Design review: a minibinder for a Portibacter N-acetyltransferase

The starting design is a helical minibinder of 63 residues, set against an N-acetyltransferase from Portibacter. The target sequence may cover just one domain of the enzyme.

Target sequence: MTLHISFNEYLTLKLIIMDIEFEEYAFATPFYALSVTLRDQVLRAPLGLEFKLADLQEEWKDIHLGAFVDDQLCACLVLCKVDEHTIKMRQVAVHDDMQGRGIGSKLVLYAEQVAKDRNYKAIILNARDTAVNFYKSLNYTSVGKPFTEVGIPHLKMKKAI

Starting binder sequence: MKFTEKEVKELFEKFRKEYGEDIDANELTQAIFKLLSEEERKDVFSKRGRIEYNKELEKRKKR

Backbone model:
């Protein structure tokens, strides 16, 4: 079957297959600062929350990952060691303008490979209730009962990698 | 590579003295930007700048 697409459909498809670069960046660098800005805009500012220096300081040991399109940081997340076999994924943020384009799922898959390369066997996370279906679509399963964090219902989830 | 724990503590004590414990994202960005030389600032948020800045961090780790 031959597929016919309009010029506008072609432009939409071209935008969907954008060149996305995934990269680890170091703590307390300009790209880390960009990631804090993105996390603030997506995760904290809507709730009226601000970062404390003590919380940011603790991220020095963590793995910081980002997705870049045209040299713009469009999504980010943080991986925090729990023990020798388990790493926690947190602060997953996708820029509002890039929502619905699969960037978040691709960044999470990239993070899983990074964790696997470092010999972790499982990823855990605390999903906001609005994100549970996103993680379920990536084969994360729920653990235990819902709880409240920063005034928002959350659910612990995990995946063997 | 990354800062040492000692370097992180010293850096954040300076941030804490200047900005207080509750820092906003703009203040953090400005504080980190001040750590860069004038030449590094010119290109720091581009692909080329990311590559060059990461090379500089690797040099510091080897010292």

The binder's first helix lies over the target's Phe27, Leu53, Leu56, Gln57 and Trp60, and the loop that follows makes a backbone hydrogen bond with target Leu53. The second helix runs along the target's Ala28 to Thr37 stretch, where a later binder loop meets Pro30 and Leu34. The fourth helix brings the binder's Lys47 and Arg50 to an acidic patch formed by the target's Glu21, Glu23 and Asp71.

Every structure and binding effect described here is a computer prediction, with nothing measured. Each candidate is made by editing the incumbent, the best design so far, and is compared with it. Edits always name binder residues.

1. Met1Pro, Lys2Ile and Asp22Asn together score above the starting design. At the binder's N-terminus, Ile2 settles against target Ala26 where lysine had no lasting contact, and Pro1 grazes target Trp60. In the loop after the first helix, Asn22 gives up the aspartate's salt bridge to target Lys52 and rests against target Glu50. Added nonpolar contact and one less negative charge beside Glu50 may both help, but their shares cannot be separated. This candidate becomes the incumbent.

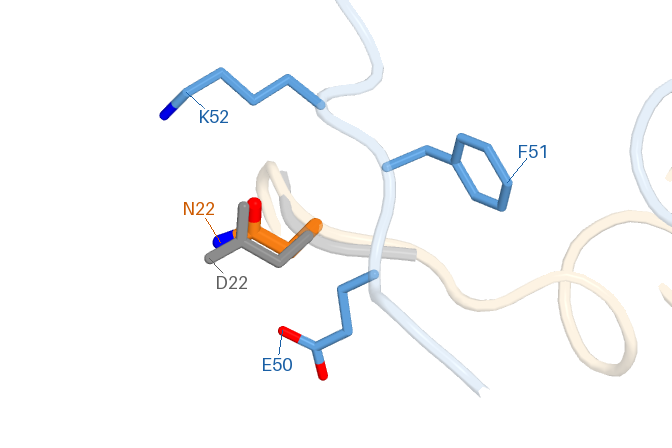
Asp22Asn near target Glu50, Phe51 and Lys52, with the old side chain in gray, the new one in orange and target residues in blue. These views use one predicted model apiece and draw its polar contacts as dashes; the discussion ignores those that don't recur across predictions.

2. Phe45Val scores below the incumbent. The phenylalanine reaches from a binder loop to the target's Pro30 and Leu34, whereas valine keeps no regular contact. Both side chains are hydrophobic, so the likely shortfall is in reach and surface area. Phe45 stays.

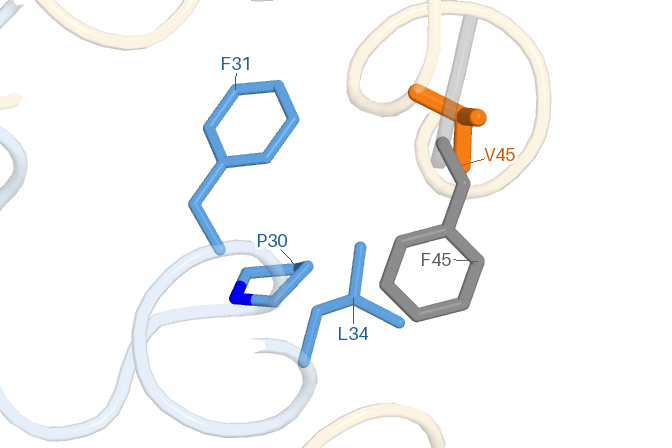
Phe45Val beside the target's Pro30, Phe31 and Leu34.

3. With Phe12Tyr, Ile23Gly and Ser46Val, the candidate scores far below the incumbent and is dropped. It cannot be placed reliably on the target, so only the old contacts are informative. Phe12 sits among the target's Phe27, Leu53, Leu56 and Gln57, where an added hydroxyl may not fit. Glycine removes Ile23's side-chain contact with target Leu53 and could loosen the loop. Ser46 only brushes target Asp71. Any of these edits could be responsible.

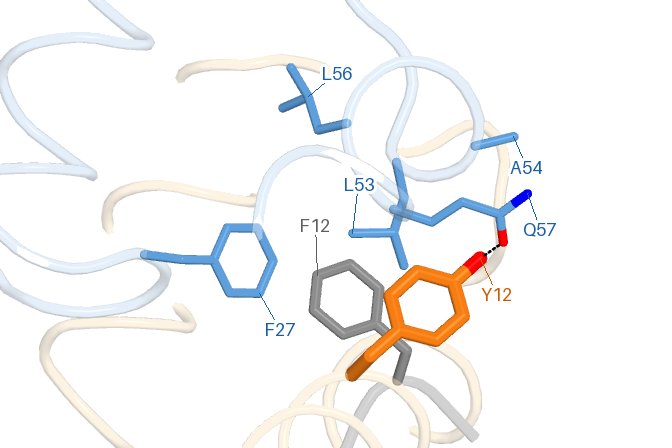
Phe12Tyr with target Phe27, Leu53, Ala54, Leu56 and Gln57.

4. Phe33Leu with Asn54Met scores above the incumbent. Neither old side chain holds a steady contact in that design. Now Leu33, in the second helix, meets target Pro30, and Met54, in the fourth, lies against target Ala26 and Phe31. Binder Val44 also reaches Phe31, while Arg50 loses its salt bridge to target Glu21. Fuller coverage of this nonpolar ridge plausibly outweighs the lost charge pair. Both edits are carried forward.

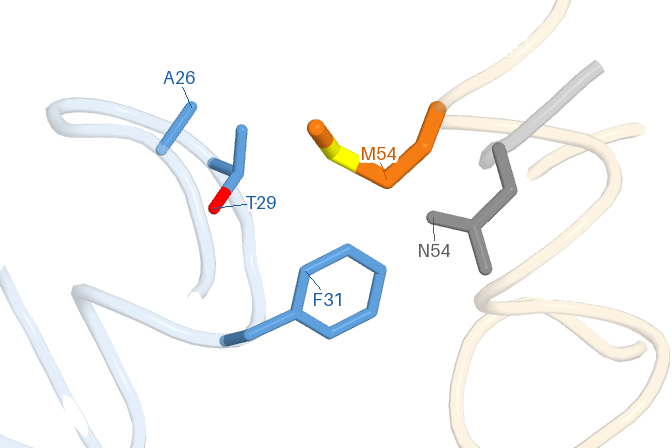
Asn54Met next to the target's Ala26, Thr29 and Phe31.

5. Ile32Trp scores far below the incumbent. Isoleucine in the second helix fits against the target's Ala28, Thr29 and Pro30. Tryptophan keeps Ala28, hydrogen-bonds to its backbone and reaches target Tyr32 and Ala33, but leaves Thr29 and Pro30. Elsewhere, binder Phe15 parts from target Leu53, and binder Ile23 loses its backbone bond to target Phe51. The bulky ring appears to win local contacts at the expense of the wider fit, and Ile32 remains.

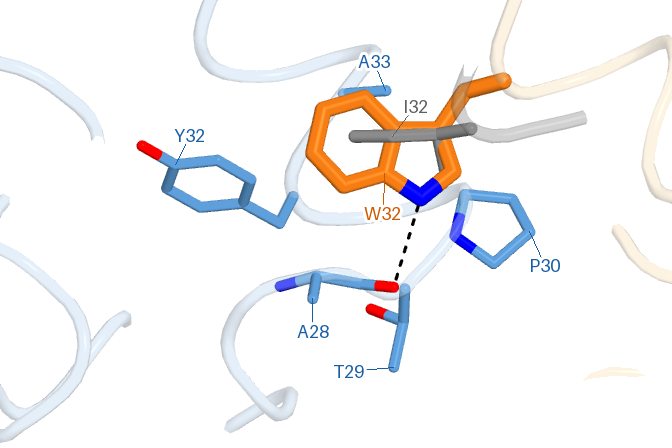
Ile32Trp among target Ala28, Thr29, Pro30, Tyr32 and Ala33.

6. The combination of Pro1Ile, Arg50Glu and Met54Lys scores far below the incumbent. All the edited positions lose their hold, and the binder shifts. Arg50 had paired with the target's Glu23 and Asp71 while lying against Phe31 and Phe68, so a glutamate there probably faces repulsion. Lys54 gives up the methionine's nonpolar contacts, and Ile1 leaves target Trp60. The charge reversal is a natural suspect, though it is not isolated. None of the edits is kept.

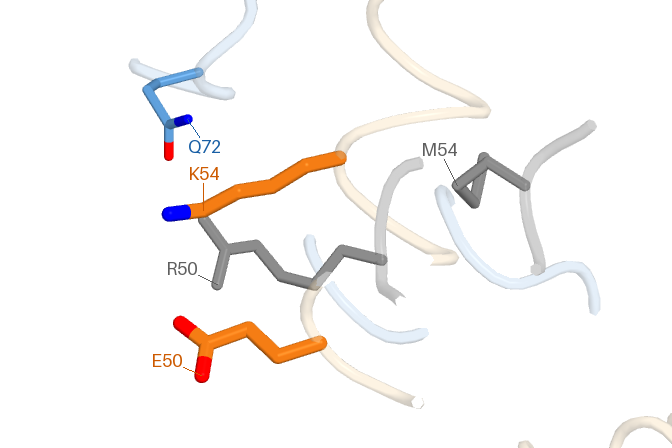
Arg50Glu and Met54Lys with target Gln72, the old binder superimposed on the new pose.

7. Phe3Gln plus Ile23Val scores far below the incumbent and is set aside. Val23 retains both the backbone bond to target Phe51 and the contact with target Leu53. The visible change is mainly at the N-terminus, where Gln3 abandons target Ala28, Pro1 leaves target Trp60 and Ile2 leaves target Ala26. This suggests that Phe3 holds the tail in place, although the smaller valine may also carry a cost.

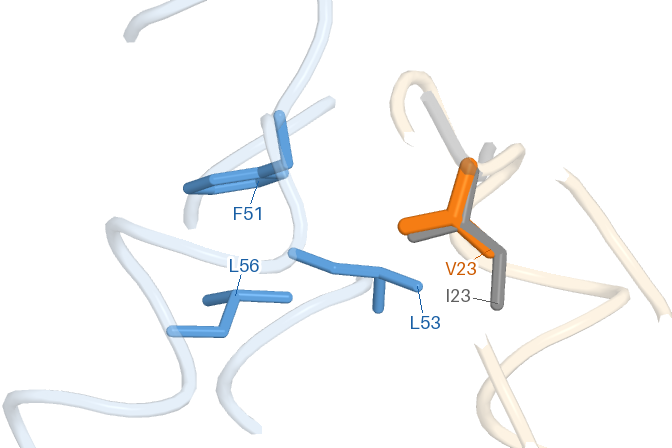
Ile23Val alongside target Phe51, Leu53 and Leu56.

8. Phe15Tyr, on its own, scores far below the incumbent. Either ring rests against target Leu53 from the first helix, and no contact is lost, so the contacts do not explain the drop. One possibility is that the hydroxyl enters a nonpolar space with no hydrogen-bonding partner. Phe15 is retained.

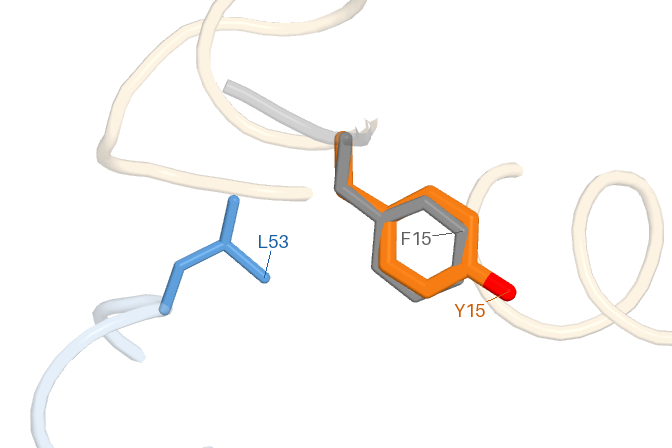
Phe15Tyr beside target Leu53.

9. Val8Tyr leaves the candidate scoring far below the incumbent. Valine in the first helix nestles among the target's Phe27, Gln57 and Trp60. Tyrosine still touches the aromatic residues, but the binder moves: Ile2 and Phe3 come away from target Ala26 and Ala28, and Phe12 from target Leu56. The space seems too tight for a ring, and the edit is discarded.

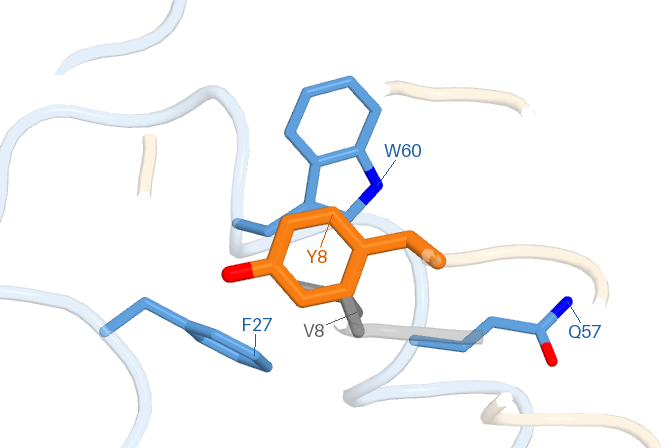
Val8Tyr with the target's Phe27, Gln57 and Trp60.

10. Glu5Asp and Leu33Phe yield a candidate that scores far below the incumbent. The shorter Asp5 still meets target Trp60, and the restored Phe33 touches target Pro30 as leucine does. The contacts offer no clear cause, and with both edits present the result does not establish how much Leu33 matters. Glu5 and Leu33 stay.

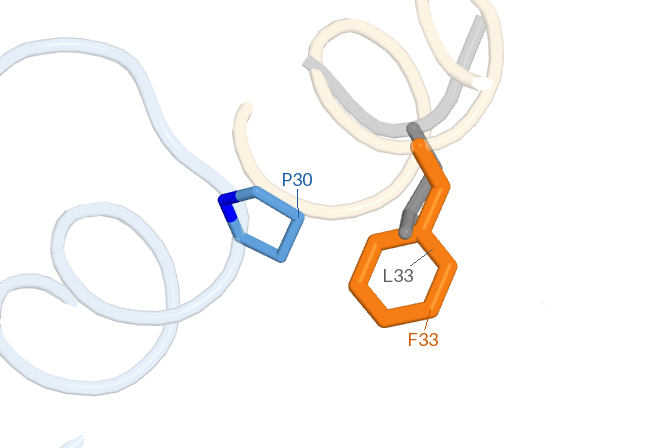
Leu33Phe next to target Pro30.

11. Phe45Asp scores far below the incumbent. Phe45 now covers the target's Pro30, Phe31 and Leu34, and aspartate holds none of them. Binder Ile32 also loses target Pro30, and binder Lys47 is less closely seated against target Glu21. Aspartate is short, like valine, and also brings charge to a hydrophobic patch, which may account for the larger penalty. It is not adopted.

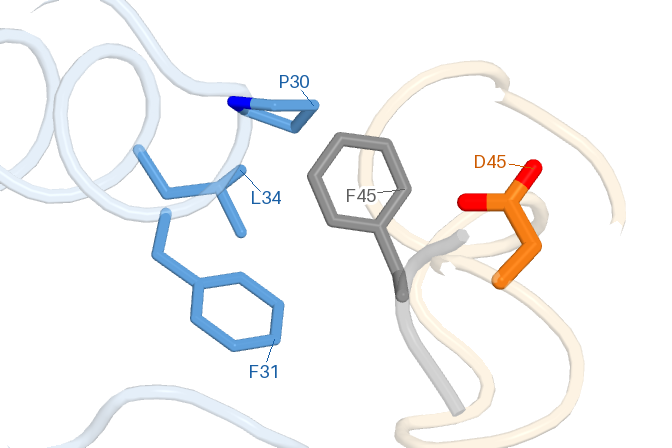
Phe45Asp near target Pro30, Phe31 and Leu34.

12. Phe45Tyr scores above the incumbent. Tyrosine covers the same target residues, Pro30, Phe31 and Leu34, and no new hydrogen bond to the target appears, so the contacts leave the gain unexplained. Taken with the valine and aspartate results, it suggests that this patch needs an aromatic ring and has room for a hydroxyl. The incumbent now carries Tyr45.

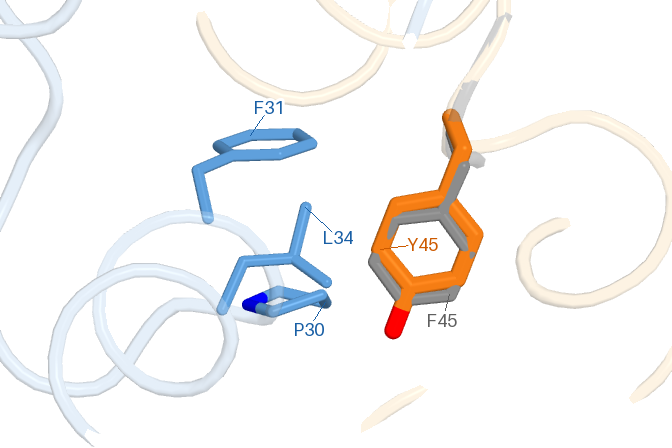
Phe45Tyr against the target's Pro30, Phe31 and Leu34.

13. Ile2Lys, Phe12Leu and Glu21Asp score far below the incumbent as a set, and are dropped. The prediction finds no dependable binding position. Lys2 removes the isoleucine that meets target Ala26, and Leu12 may underfill the hollow around target Phe27 and Leu56. Binder Glu21 hydrogen-bonds to the backbone of target Leu53 and Ala54, and a shorter aspartate might fail to reach. The cause remains open.

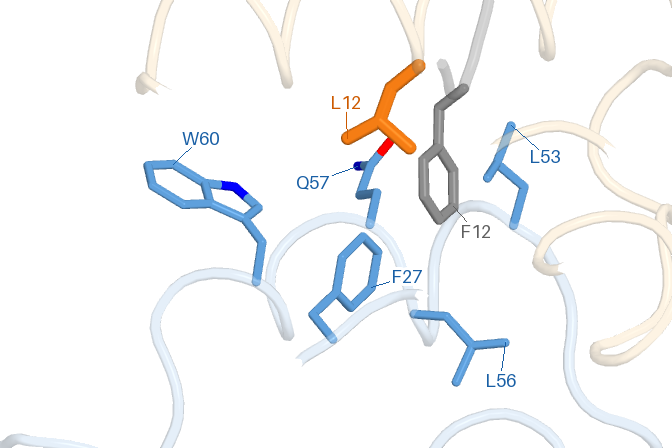
Phe12Leu among target Phe27, Leu53, Leu56, Gln57 and Trp60.

14. A candidate bearing Glu5Arg, Phe12Lys and Tyr45Phe scores far below the incumbent. Its placement is too uncertain to read new contacts from. Arg5 reverses the charge beside target Trp60, and Lys12 puts a charge where a ring lay in a largely hydrophobic hollow. Since Phe45 supports a defined complex in earlier designs, the first-helix edits are the likelier source of trouble. The incumbent stands.

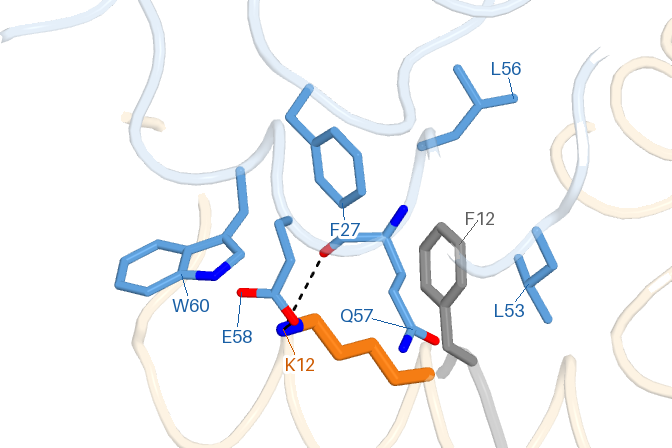
Phe12Lys with target Phe27, Leu53, Leu56, Gln57, Glu58 and Trp60.

15. Leu11Met, Ala25Tyr and Val44Trp together score far below the incumbent. Met11 makes fuller contact with target Ala28, but Tyr25 only skims target Thr37, where alanine sat closely, and Trp44 keeps target Pro30 while losing Phe31. The binder shifts, and Ile23's backbone bond to target Phe51 breaks. The large rings may be pushing the surfaces out of register. All these edits are left behind.

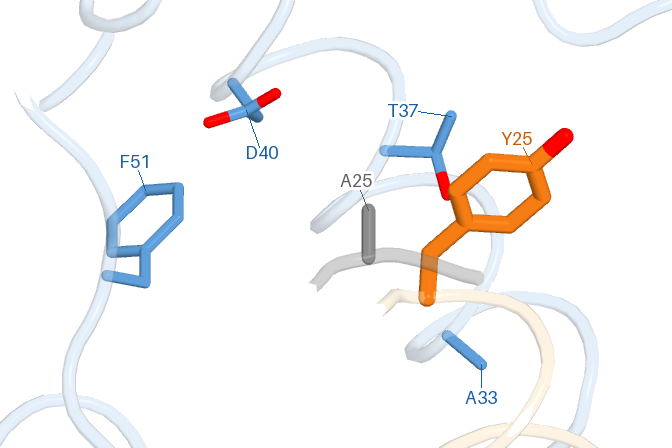
Ala25Tyr near the target's Ala33, Thr37, Asp40 and Phe51.

16. With Ile2Pro, Asn26Glu and Lys62Asn, the design scores far below the incumbent and goes no further. Pro2 still touches target Ala26, and binder positions 26 and 62 have no lasting target contact before or after. The losses lie elsewhere: binder Leu28 leaves target Leu56, and binder Tyr45 and Tyr53 leave target Phe31. An indirect effect of backbone shape or overall charge is possible, but the local contacts give no answer.

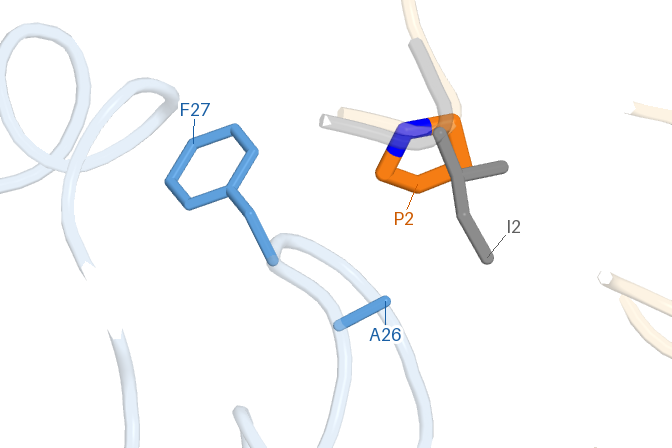
Ile2Pro beside target Ala26 and Phe27.

17. Ile23Leu, Asp24Tyr and Met54Arg score far below the incumbent, with no trustworthy model of the complex. The edits at 23 and 24 alter the loop that bonds to target Phe51 and leans on target Leu53. Arg54 replaces the methionine lying on target Ala26 and Phe31 with a charged group. A distorted loop or a mismatch on the nonpolar ridge could each be responsible, and nothing is carried forward.

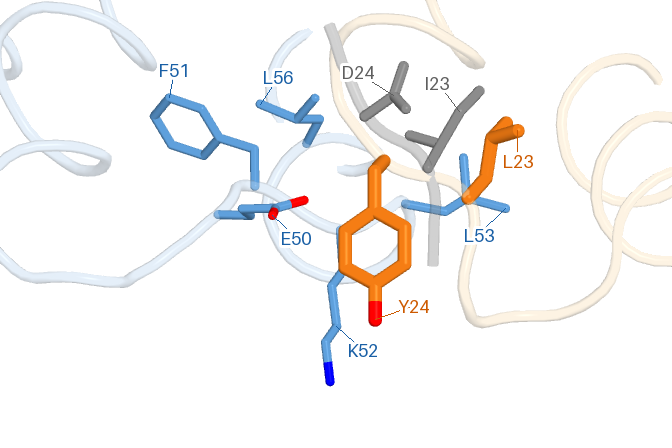
Ile23Leu and Asp24Tyr with target Glu50, Phe51, Lys52, Leu53 and Leu56.

18. The single edit Ser46Lys scores far below the incumbent. Serine lies just within reach of target Asp71, yet lysine forms no salt bridge or other steady contact. Across the interface, binder Arg16 loses its contact with target Leu53, binder Glu21 loses a hydrogen bond to that residue's backbone, and binder Asn22 leaves target Glu50. Ser46 may help set the start of the fourth helix, a common role for serine, and it stays.

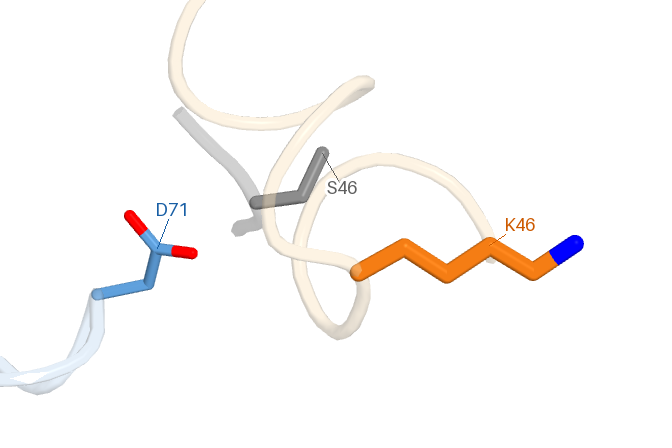
Ser46Lys near target Asp71.

19. Pro1Arg, Arg16Lys and Leu36Gln give a candidate that scores far below the incumbent. Arg1 leaves target Trp60, while Lys16 loses the arginine's hydrogen bond to target Gln57 and scarcely reaches target Leu53. Binder Glu21 also loses hydrogen bonds to the backbone of target Leu53 and Ala54. Gln36 keeps target Pro30 and adds a bond to the backbone of target Ala28, which apparently does not compensate. The edits are not kept.

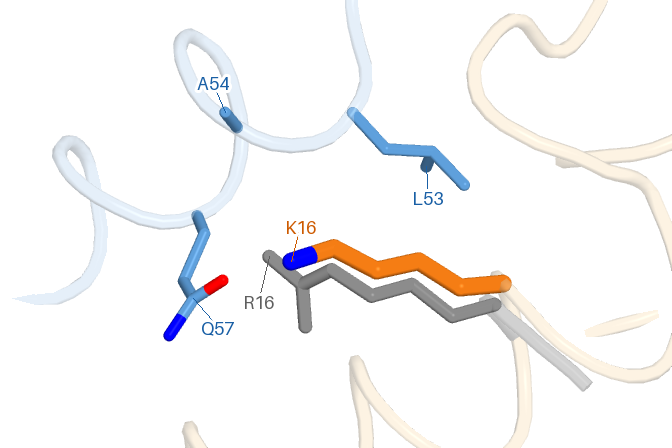
Arg16Lys with the target's Leu53, Ala54 and Gln57.

The best design overall is candidate 12, which carries Met1Pro, Lys2Ile, Asp22Asn, Phe33Leu, Phe45Tyr and Asn54Met. It scores far above the starting design, and its interface is predicted with confidence.

Final binder sequence: PIFTEKEVKELFEKFRKEYGENIDANELTQAILKLLSEEERKDVYSKRGRIEYMKELEKRKKR

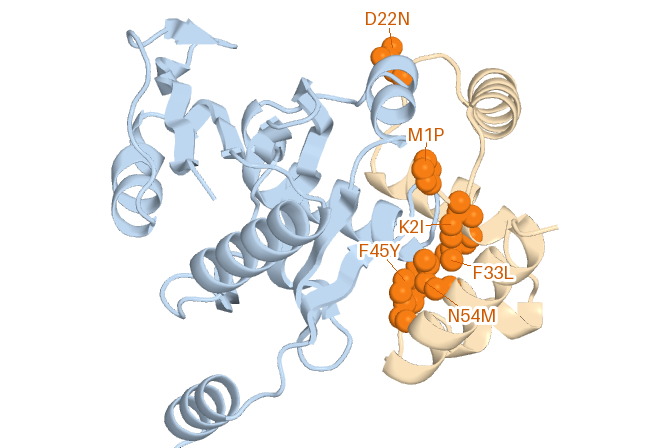
The whole final complex, with the target in pale blue, the binder in pale orange and the side chains that differ from the start as orange spheres.

The predictions favor a binder that closely covers two hydrophobic areas of this target. On the ridge from target Ala26 to Leu34, they favor an aromatic ring at binder position 45, with tyrosine ahead of phenylalanine, and a compact Ile32. Ile2, Phe3, Leu33, Val44, Tyr53 and Met54 complete that cover. Over the target's Phe27, Leu53, Leu56 and Trp60, they favor a small Val8 and a plain phenyl ring at binder position 15. Binder Phe12 is central there and seems worth keeping, although it is only ever changed alongside other residues.

The favored design also has polar anchors at the margins. Binder Lys47 and Arg50 supply positive charge to the target's Glu21, Glu23 and Asp71. Binder Arg16 bonds to target Gln57, and the binder loop from Glu21 to Ile23 bonds to the backbone of target Phe51, Leu53 and Ala54. Support for these features comes from the modelled contacts and from grouped edits.

Single edits give the clearest evidence of what to avoid: large rings at binder positions 8 and 32, tyrosine at 15, short or acidic side chains at 45, and lysine at 46. Grouped edits also argue, less firmly, against charge at 12 or 54 and an acid at 50. An added contact is not enough to improve predicted binding, and the predictions favor edits that leave the rest of the binder seated.